Nanobody edits against a Cardiobacterium plasmid stabilisation system protein

The starting design is a nanobody (VHH) that lies against a helix and nearby loops of its target, a plasmid stabilisation system protein from Cardiobacterium, using both its CDR loops and its framework.

Starting design: QVQLVESGGGLVQAGGSLRLSCAASGSISNTDTMGWYRQAPGKQRELVAAIIDGGSIKYADSVKGRFTLSRDNAKNTVYLQMNSLKPEDTAVYYCNVFDDGDYWGQGTQVTVSS

Target: MYRIRWRNLATAALEDIAAYIAEDNYYAAMRMVGKIRSATDNMIAFMPWMFPADDNRPDLRICTLARPYLIYYRILEDEYTVEIIDIIHAARGSKR

In the binder's CDR3, F98 rests against target K35, S38, A39 and L65, D100 forms a salt bridge with target K35, and D102 hydrogen-bonds to target S38 and N42. Framework Y37, R45 and L47 together cover target N42, F46 and M47. In CDR1, T33 meets target L65, while in CDR2, D53 pairs with target R67 and K58 lies against target M50.

Nothing here is measured: the structures are predicted, and every effect on binding is a computed judgement of the modelled interface. Numbering is sequential along each chain, with no antibody scheme. Each variant is made from, and compared with, the current lead, the best binder so far.

Q: What does T31->A in CDR1 do to the starting design?

A: Predicted affinity falls, so the edit is dropped. T31 has no stable contact with the target, and the variant cannot be placed with confidence, so contacts do not explain the loss.

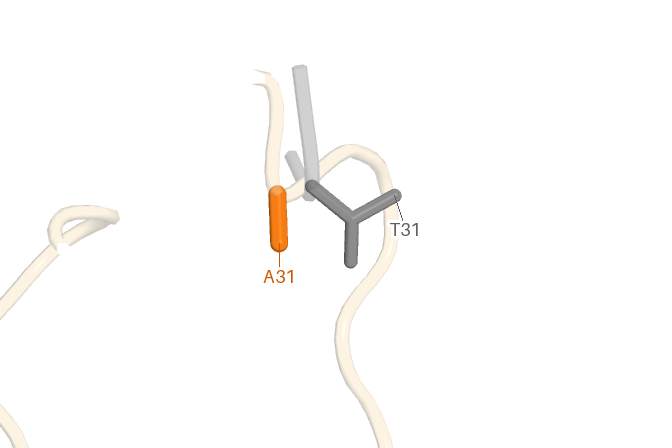
The T31->A site, with no target residue near enough to draw; close-ups show old side chains in gray, new ones in orange and target residues in blue. In every panel, a dashed line is a polar contact in that particular model; only those that persist from model to model count as bonds in the text.

Q: How does a variant with T33->A in CDR1 and D102->V in CDR3 fare?

A: It comes out ahead in the prediction and becomes the current lead. A33 keeps threonine's contact with target L65. V102 gives up the hydrogen bonds to target S38 and N42 and rests against K35 and S38. Binder D32 replaces D100 as the salt-bridge partner of target K35 and also reaches L65, while binder A50 meets target M43. Valine may suit the nonpolar stem of the lysine, but neither edit can be credited alone.

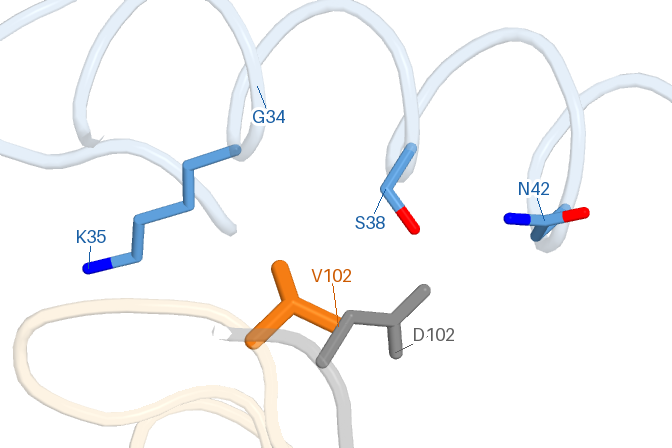
D102->V beside target G34, K35, S38 and N42.

Q: What follows from G101->Q and V102->Q in CDR3?

A: The modelled interaction gets much weaker. Q101 loses glycine's faint contact with target K35. Q102 restores hydrogen bonds to target S38 and N42 but lacks valine's contact with K35, and binder E46 and A50 part from target F46 and M43. The new bonds apparently do not make up for the lost packing.

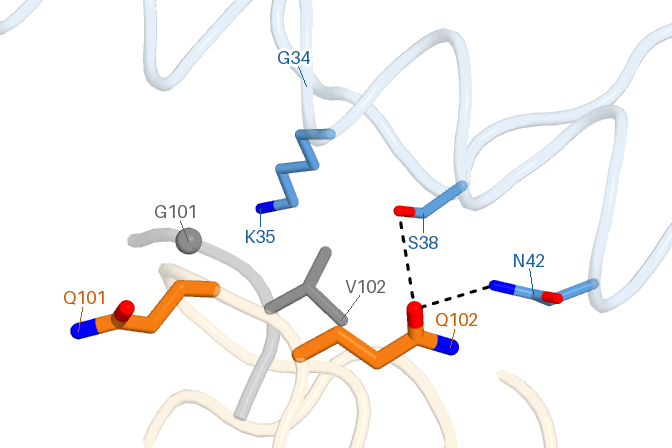
G101->Q and V102->Q with target G34, K35, S38 and N42.

Q: What happens with D99->W and D100->W in CDR3?

A: The pair is predicted to weaken binding. W99 lies against target K35 in place of a backbone hydrogen bond, and W100 leans on target R31, which D100 only grazes. Binder D32, Y37 and E46 lose packing elsewhere. Removing negative charges beside these basic target residues may cost more than the rings supply.

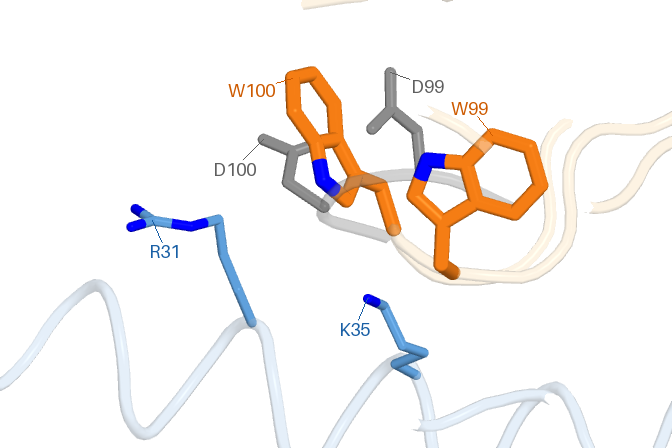
D99->W and D100->W near target R31 and K35, with the old binder laid onto the new pose.

Q: How does F98->W in CDR3 compare with the current lead?

A: Predicted affinity falls sharply. Like phenylalanine, tryptophan touches target K35, S38, A39, M43 and L65, and it adds a hydrogen bond to the L65 backbone. However, binder D32 loses its salt bridge, A33 leaves target L65, and binder Y37 loses its bond to the target N42 backbone. The larger ring probably pushes neighbouring contacts out of place.

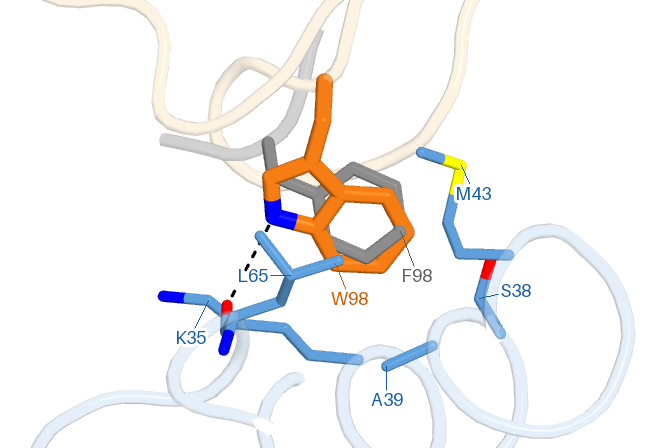
F98->W among target K35, S38, A39, M43 and L65.

Q: What if F98->W comes with D32->L in CDR1?

A: This variant comes out behind the current lead in the prediction, though by less than F98->W alone. L32 keeps contact with target L65 but cannot form a salt bridge to K35, which binder D100 takes up. W98 again bonds to the target backbone, and binder A33 again loses its contact, consistent with crowding.

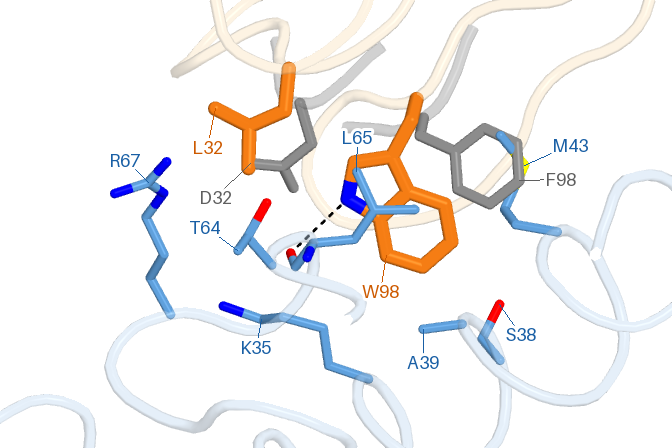
F98->W and D32->L near target K35, M43, L65 and R67, with the old binder laid onto the new pose.

Q: What is the effect of I52->F in CDR2?

A: Predicted binding is about the same, and the current lead stays. Isoleucine touches target M50 and F51, and phenylalanine extends this to M43 and L65. Binder A33 loses its own contact with target L65, which may cancel the gain.

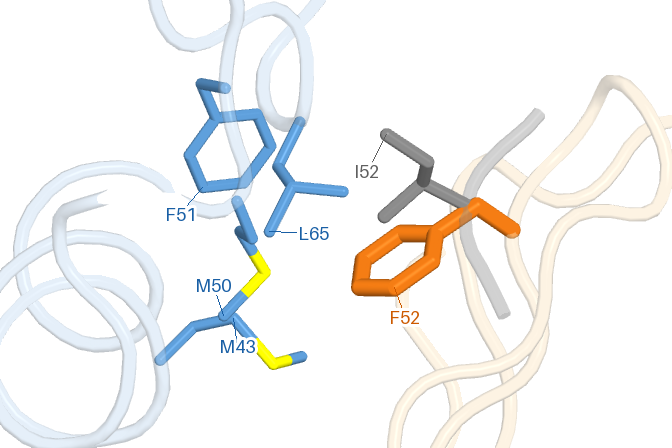
I52->F with target M43, M50, F51 and L65.

Q: Where do Y59->R in CDR2 and D100->S in CDR3 leave the design?

A: It comes out far behind in the prediction. Before and after, position 59 only brushes target M47, and position 100 only brushes target R31 and K35. Binder D32 loses contact with target L65, but the contacts hardly account for so large a drop.

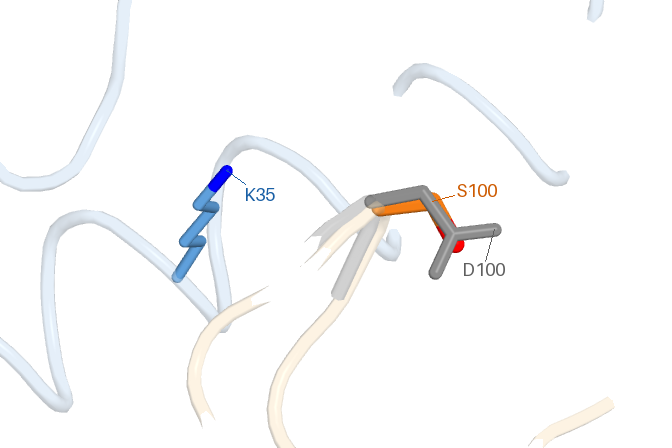
D100->S beside target K35.

Q: How about Y59->A in CDR2 with D99->N in CDR3?

A: These edits are predicted to weaken binding greatly. Position 59 remains marginal to the interface, while N99 loses the backbone hydrogen bond to target K35. Binder D32 loses its salt bridge, and both it and A33 leave target L65. New framework contacts, including one from binder Q44 to target M1, do not appear to compensate.

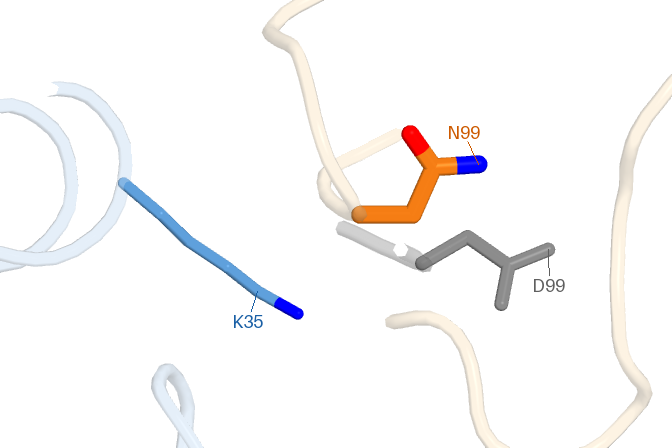
D99->N beside target K35.

Q: What does N96->T at the base of CDR3 do?

A: The modelled interaction gets weaker. N96 just reaches target M43, whereas threonine makes no lasting contact. Binder A33 and A50 also separate from target L65 and M43, suggesting that N96 helps position the surrounding surface.

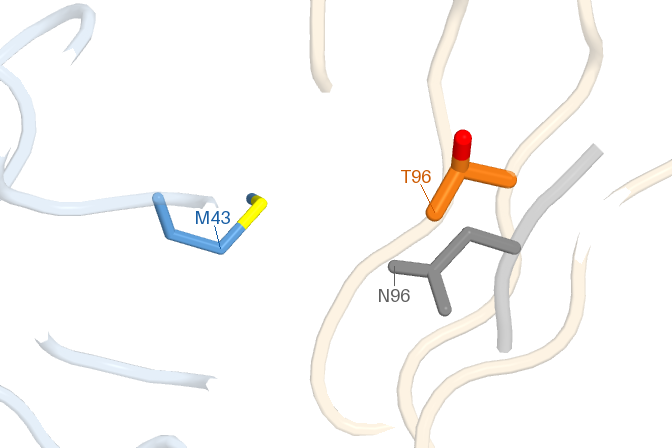
N96->T near target M43.

Q: What results from Y59->L in CDR2 and G101->Y in CDR3?

A: Predicted affinity falls steeply. Where glycine skims target K35, Y101 lies against target R31 and hydrogen-bonds to it, but binder A50 loses target M43. L59, like tyrosine, scarcely reaches target M47. Every variant replacing Y59 so far fares badly, hinting at a structural role, though each carries another edit.

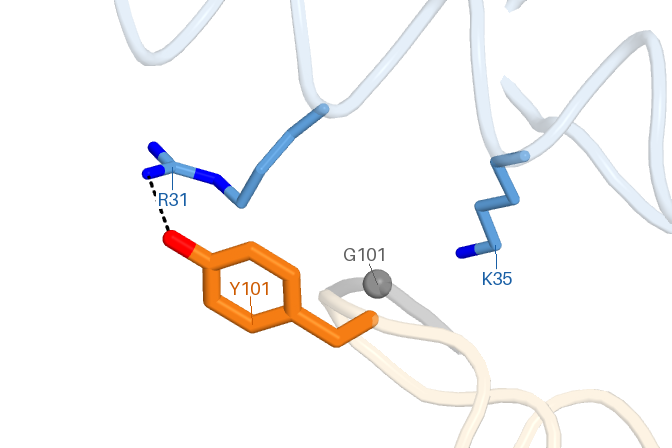
G101->Y with target R31 and K35.

Q: How does D100->Y in CDR3 fare?

A: It is predicted to weaken binding. Aspartate sits at the edge of target R31 and K35, while tyrosine finds no consistent partner. Binder D32 loses its salt bridge, and D32 and A33 lose target L65. Even a loosely placed negative charge may help near this basic patch.

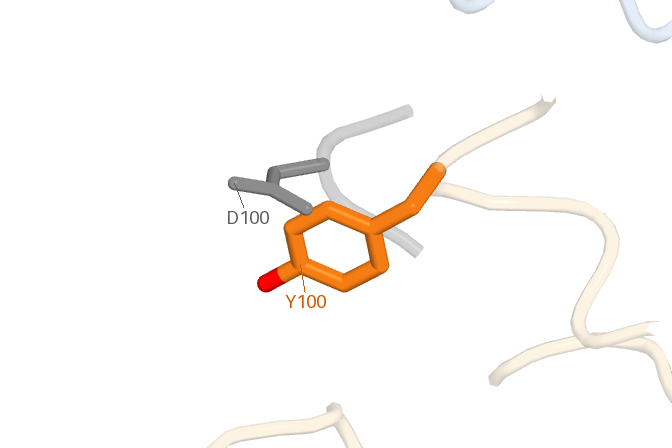
D100->Y with the old binder laid onto the new pose and no target residue near enough to draw.

Q: What is the effect of D53->N in CDR2?

A: Predicted affinity rises, making this variant the current lead. By this stage D53 no longer holds its original salt bridge or any steady contact. N53 settles against target R67, and binder N30 gains a backbone hydrogen bond to that arginine, although binder A33 loses target L65. A neutral amide may be easier to accommodate here than an unpaired charge.

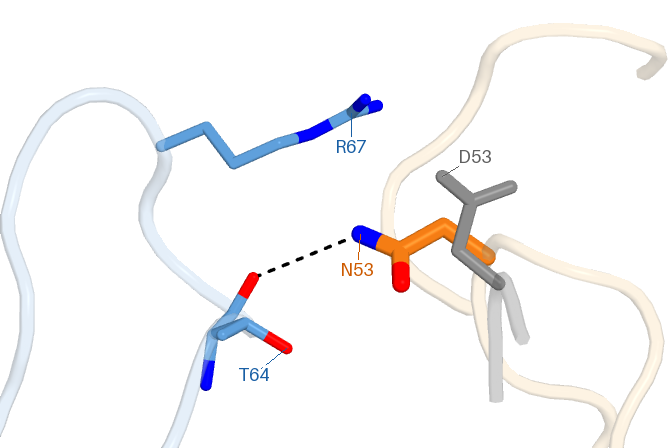
D53->N beside target T64 and R67.

Q: What happens with A50->E in CDR2?

A: The variant falls far behind in the prediction. A50 sits against target M43, and a longer, charged side chain probably fits that nonpolar spot poorly. The variant has no reliable pose, so its contacts are unknown.

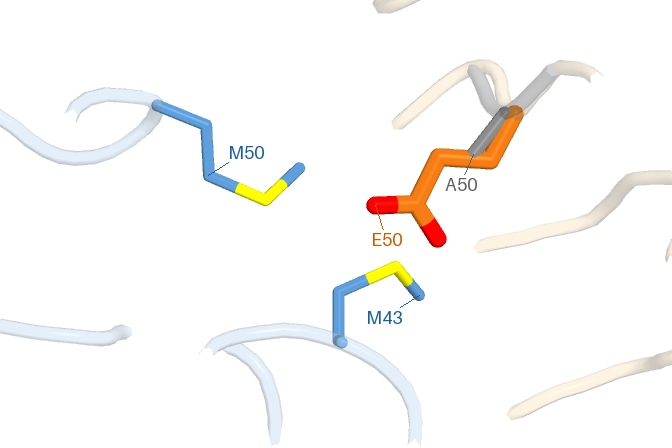
A50->E near target M43 and M50, with the variant laid onto the earlier design's pose.

Q: What happens with K58->W in CDR2?

A: The modelled interaction gets much stronger, and this variant becomes the current lead. Lysine touches only target M50, whereas tryptophan spreads across F46, M47 and M50. Binder A33, A50 and I52 also gain contacts with target L65, M47 and F51, respectively. A broad, uncharged ring seems well matched to this patch of methionines and phenylalanines.

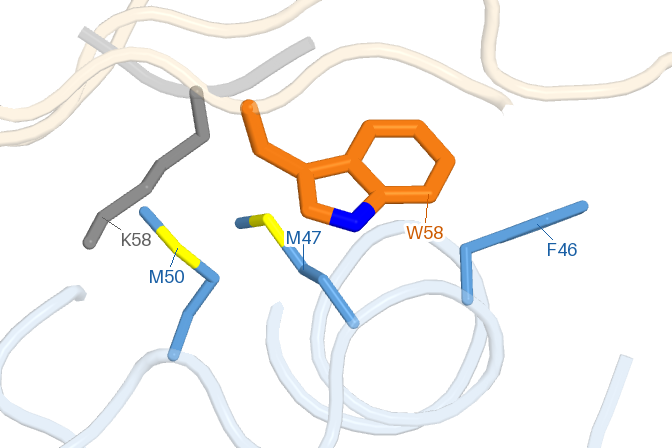
K58->W with target F46, M47 and M50.

Q: How does a variant with D32->L in CDR1 and F98->Y in CDR3 compare?

A: Predicted affinity falls a long way. In the current lead, D32 forms salt bridges with target K35 and R67; leucine touches L65 and R67 but cannot pair with a charge. Y98 hydrogen-bonds to target S38 but loses the ring's contact with K35, and binder D100 loses a salt bridge to target R31. Either edit could be responsible.

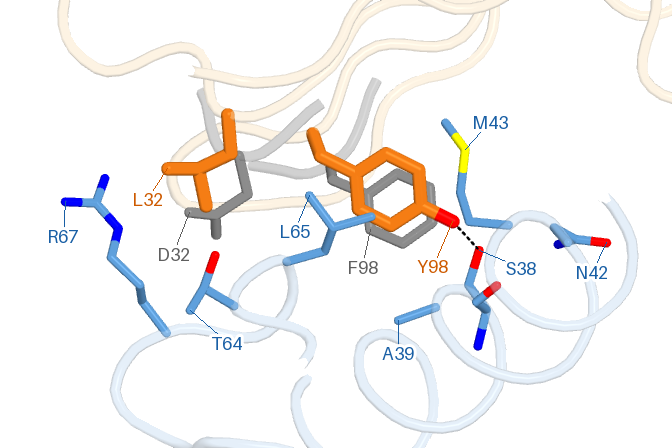
F98->Y and D32->L with target S38, A39, M43, L65 and R67.

Q: What follows from F98->L and G101->P in CDR3?

A: Together they are predicted to weaken binding substantially. L98 keeps most of phenylalanine's neighbours but no longer reaches target M43, which binder A50 also loses. P101 presses against target G34, K35 and S38, where glycine made little contact, and binder V102 loses target K35. The smaller side chain at 98, a stiffer loop, or both may be at fault.

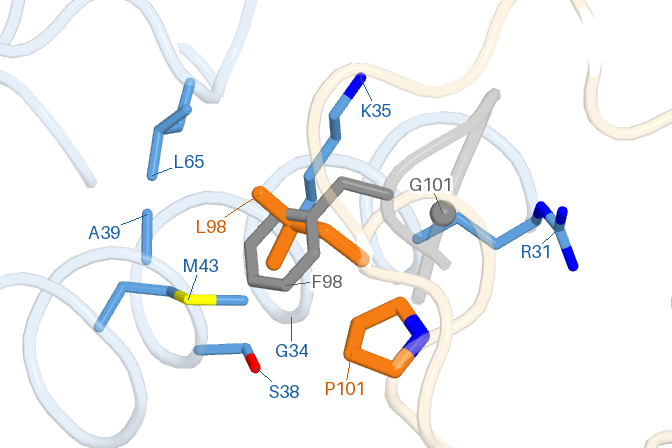
F98->L and G101->P with target G34, K35, S38, M43 and L65.

Q: What does D32->Q in CDR1 do?

A: The modelled interaction gets far weaker. Glutamine still touches target L65 and hydrogen-bonds to K35, but the salt bridges to K35 and R67 are gone. With no other edit present, the lost negative charge is the likely cause.

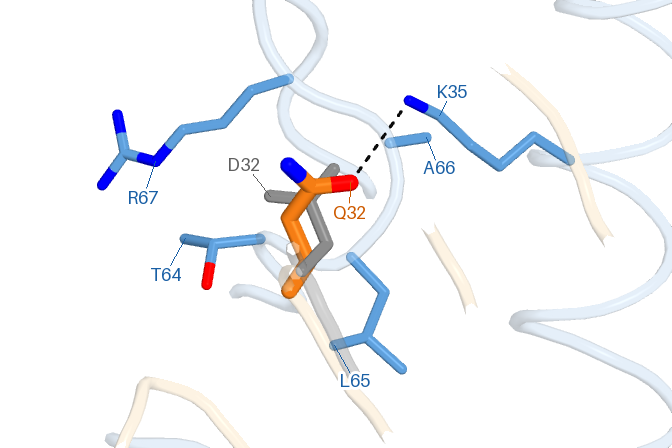
D32->Q among target K35, T64, L65, A66 and R67.

The best design overall carries T33->A, D53->N, K58->W and D102->V. Its predicted binding is far stronger than that of the starting design, and its interface is modelled with confidence.

Final design: QVQLVESGGGLVQAGGSLRLSCAASGSISNTDAMGWYRQAPGKQRELVAAIINGGSIWYADSVKGRFTLSRDNAKNTVYLQMNSLKPEDTAVYYCNVFDDGVYWGQGTQVTVSS

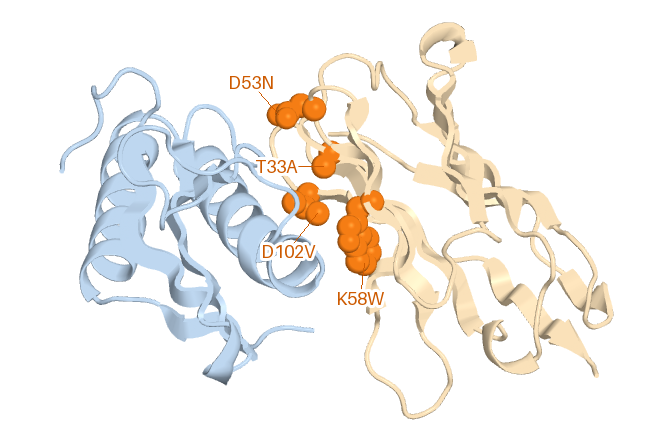
The whole final complex, with the target pale blue, the binder pale orange and side chains that differ from the start as orange spheres.

The predictions favor nonpolar cover for target M43, F46, M47, M50 and F51. Binder W58 gives the largest predicted gain, alongside L47, a small A50, and either isoleucine or phenylalanine at 52. Between the target helix and L65, they favor phenylalanine at binder 98, with framework Y37 holding target N42 nearby. Compact, nonpolar A33 and V102 are favored as a pair.

Around the target's basic residues, the predictions favor well-placed acids: binder D32 between target K35 and R67, binder D100 beside target R31, and binder D99 with its backbone hydrogen bond to target K35. Binder position 53 does better with neutral asparagine, which hydrogen-bonds to target T64 in the final model.

They argue against glutamate at binder 50, tryptophan at 98, threonine at 96 and loss of the charge at 32 once it bridges both partners. Replacing Y59 or G101 also looks risky, although that evidence comes only from paired edits. An added hydrogen bond or larger ring tends to bring no predicted benefit when it displaces existing packing or salt bridges.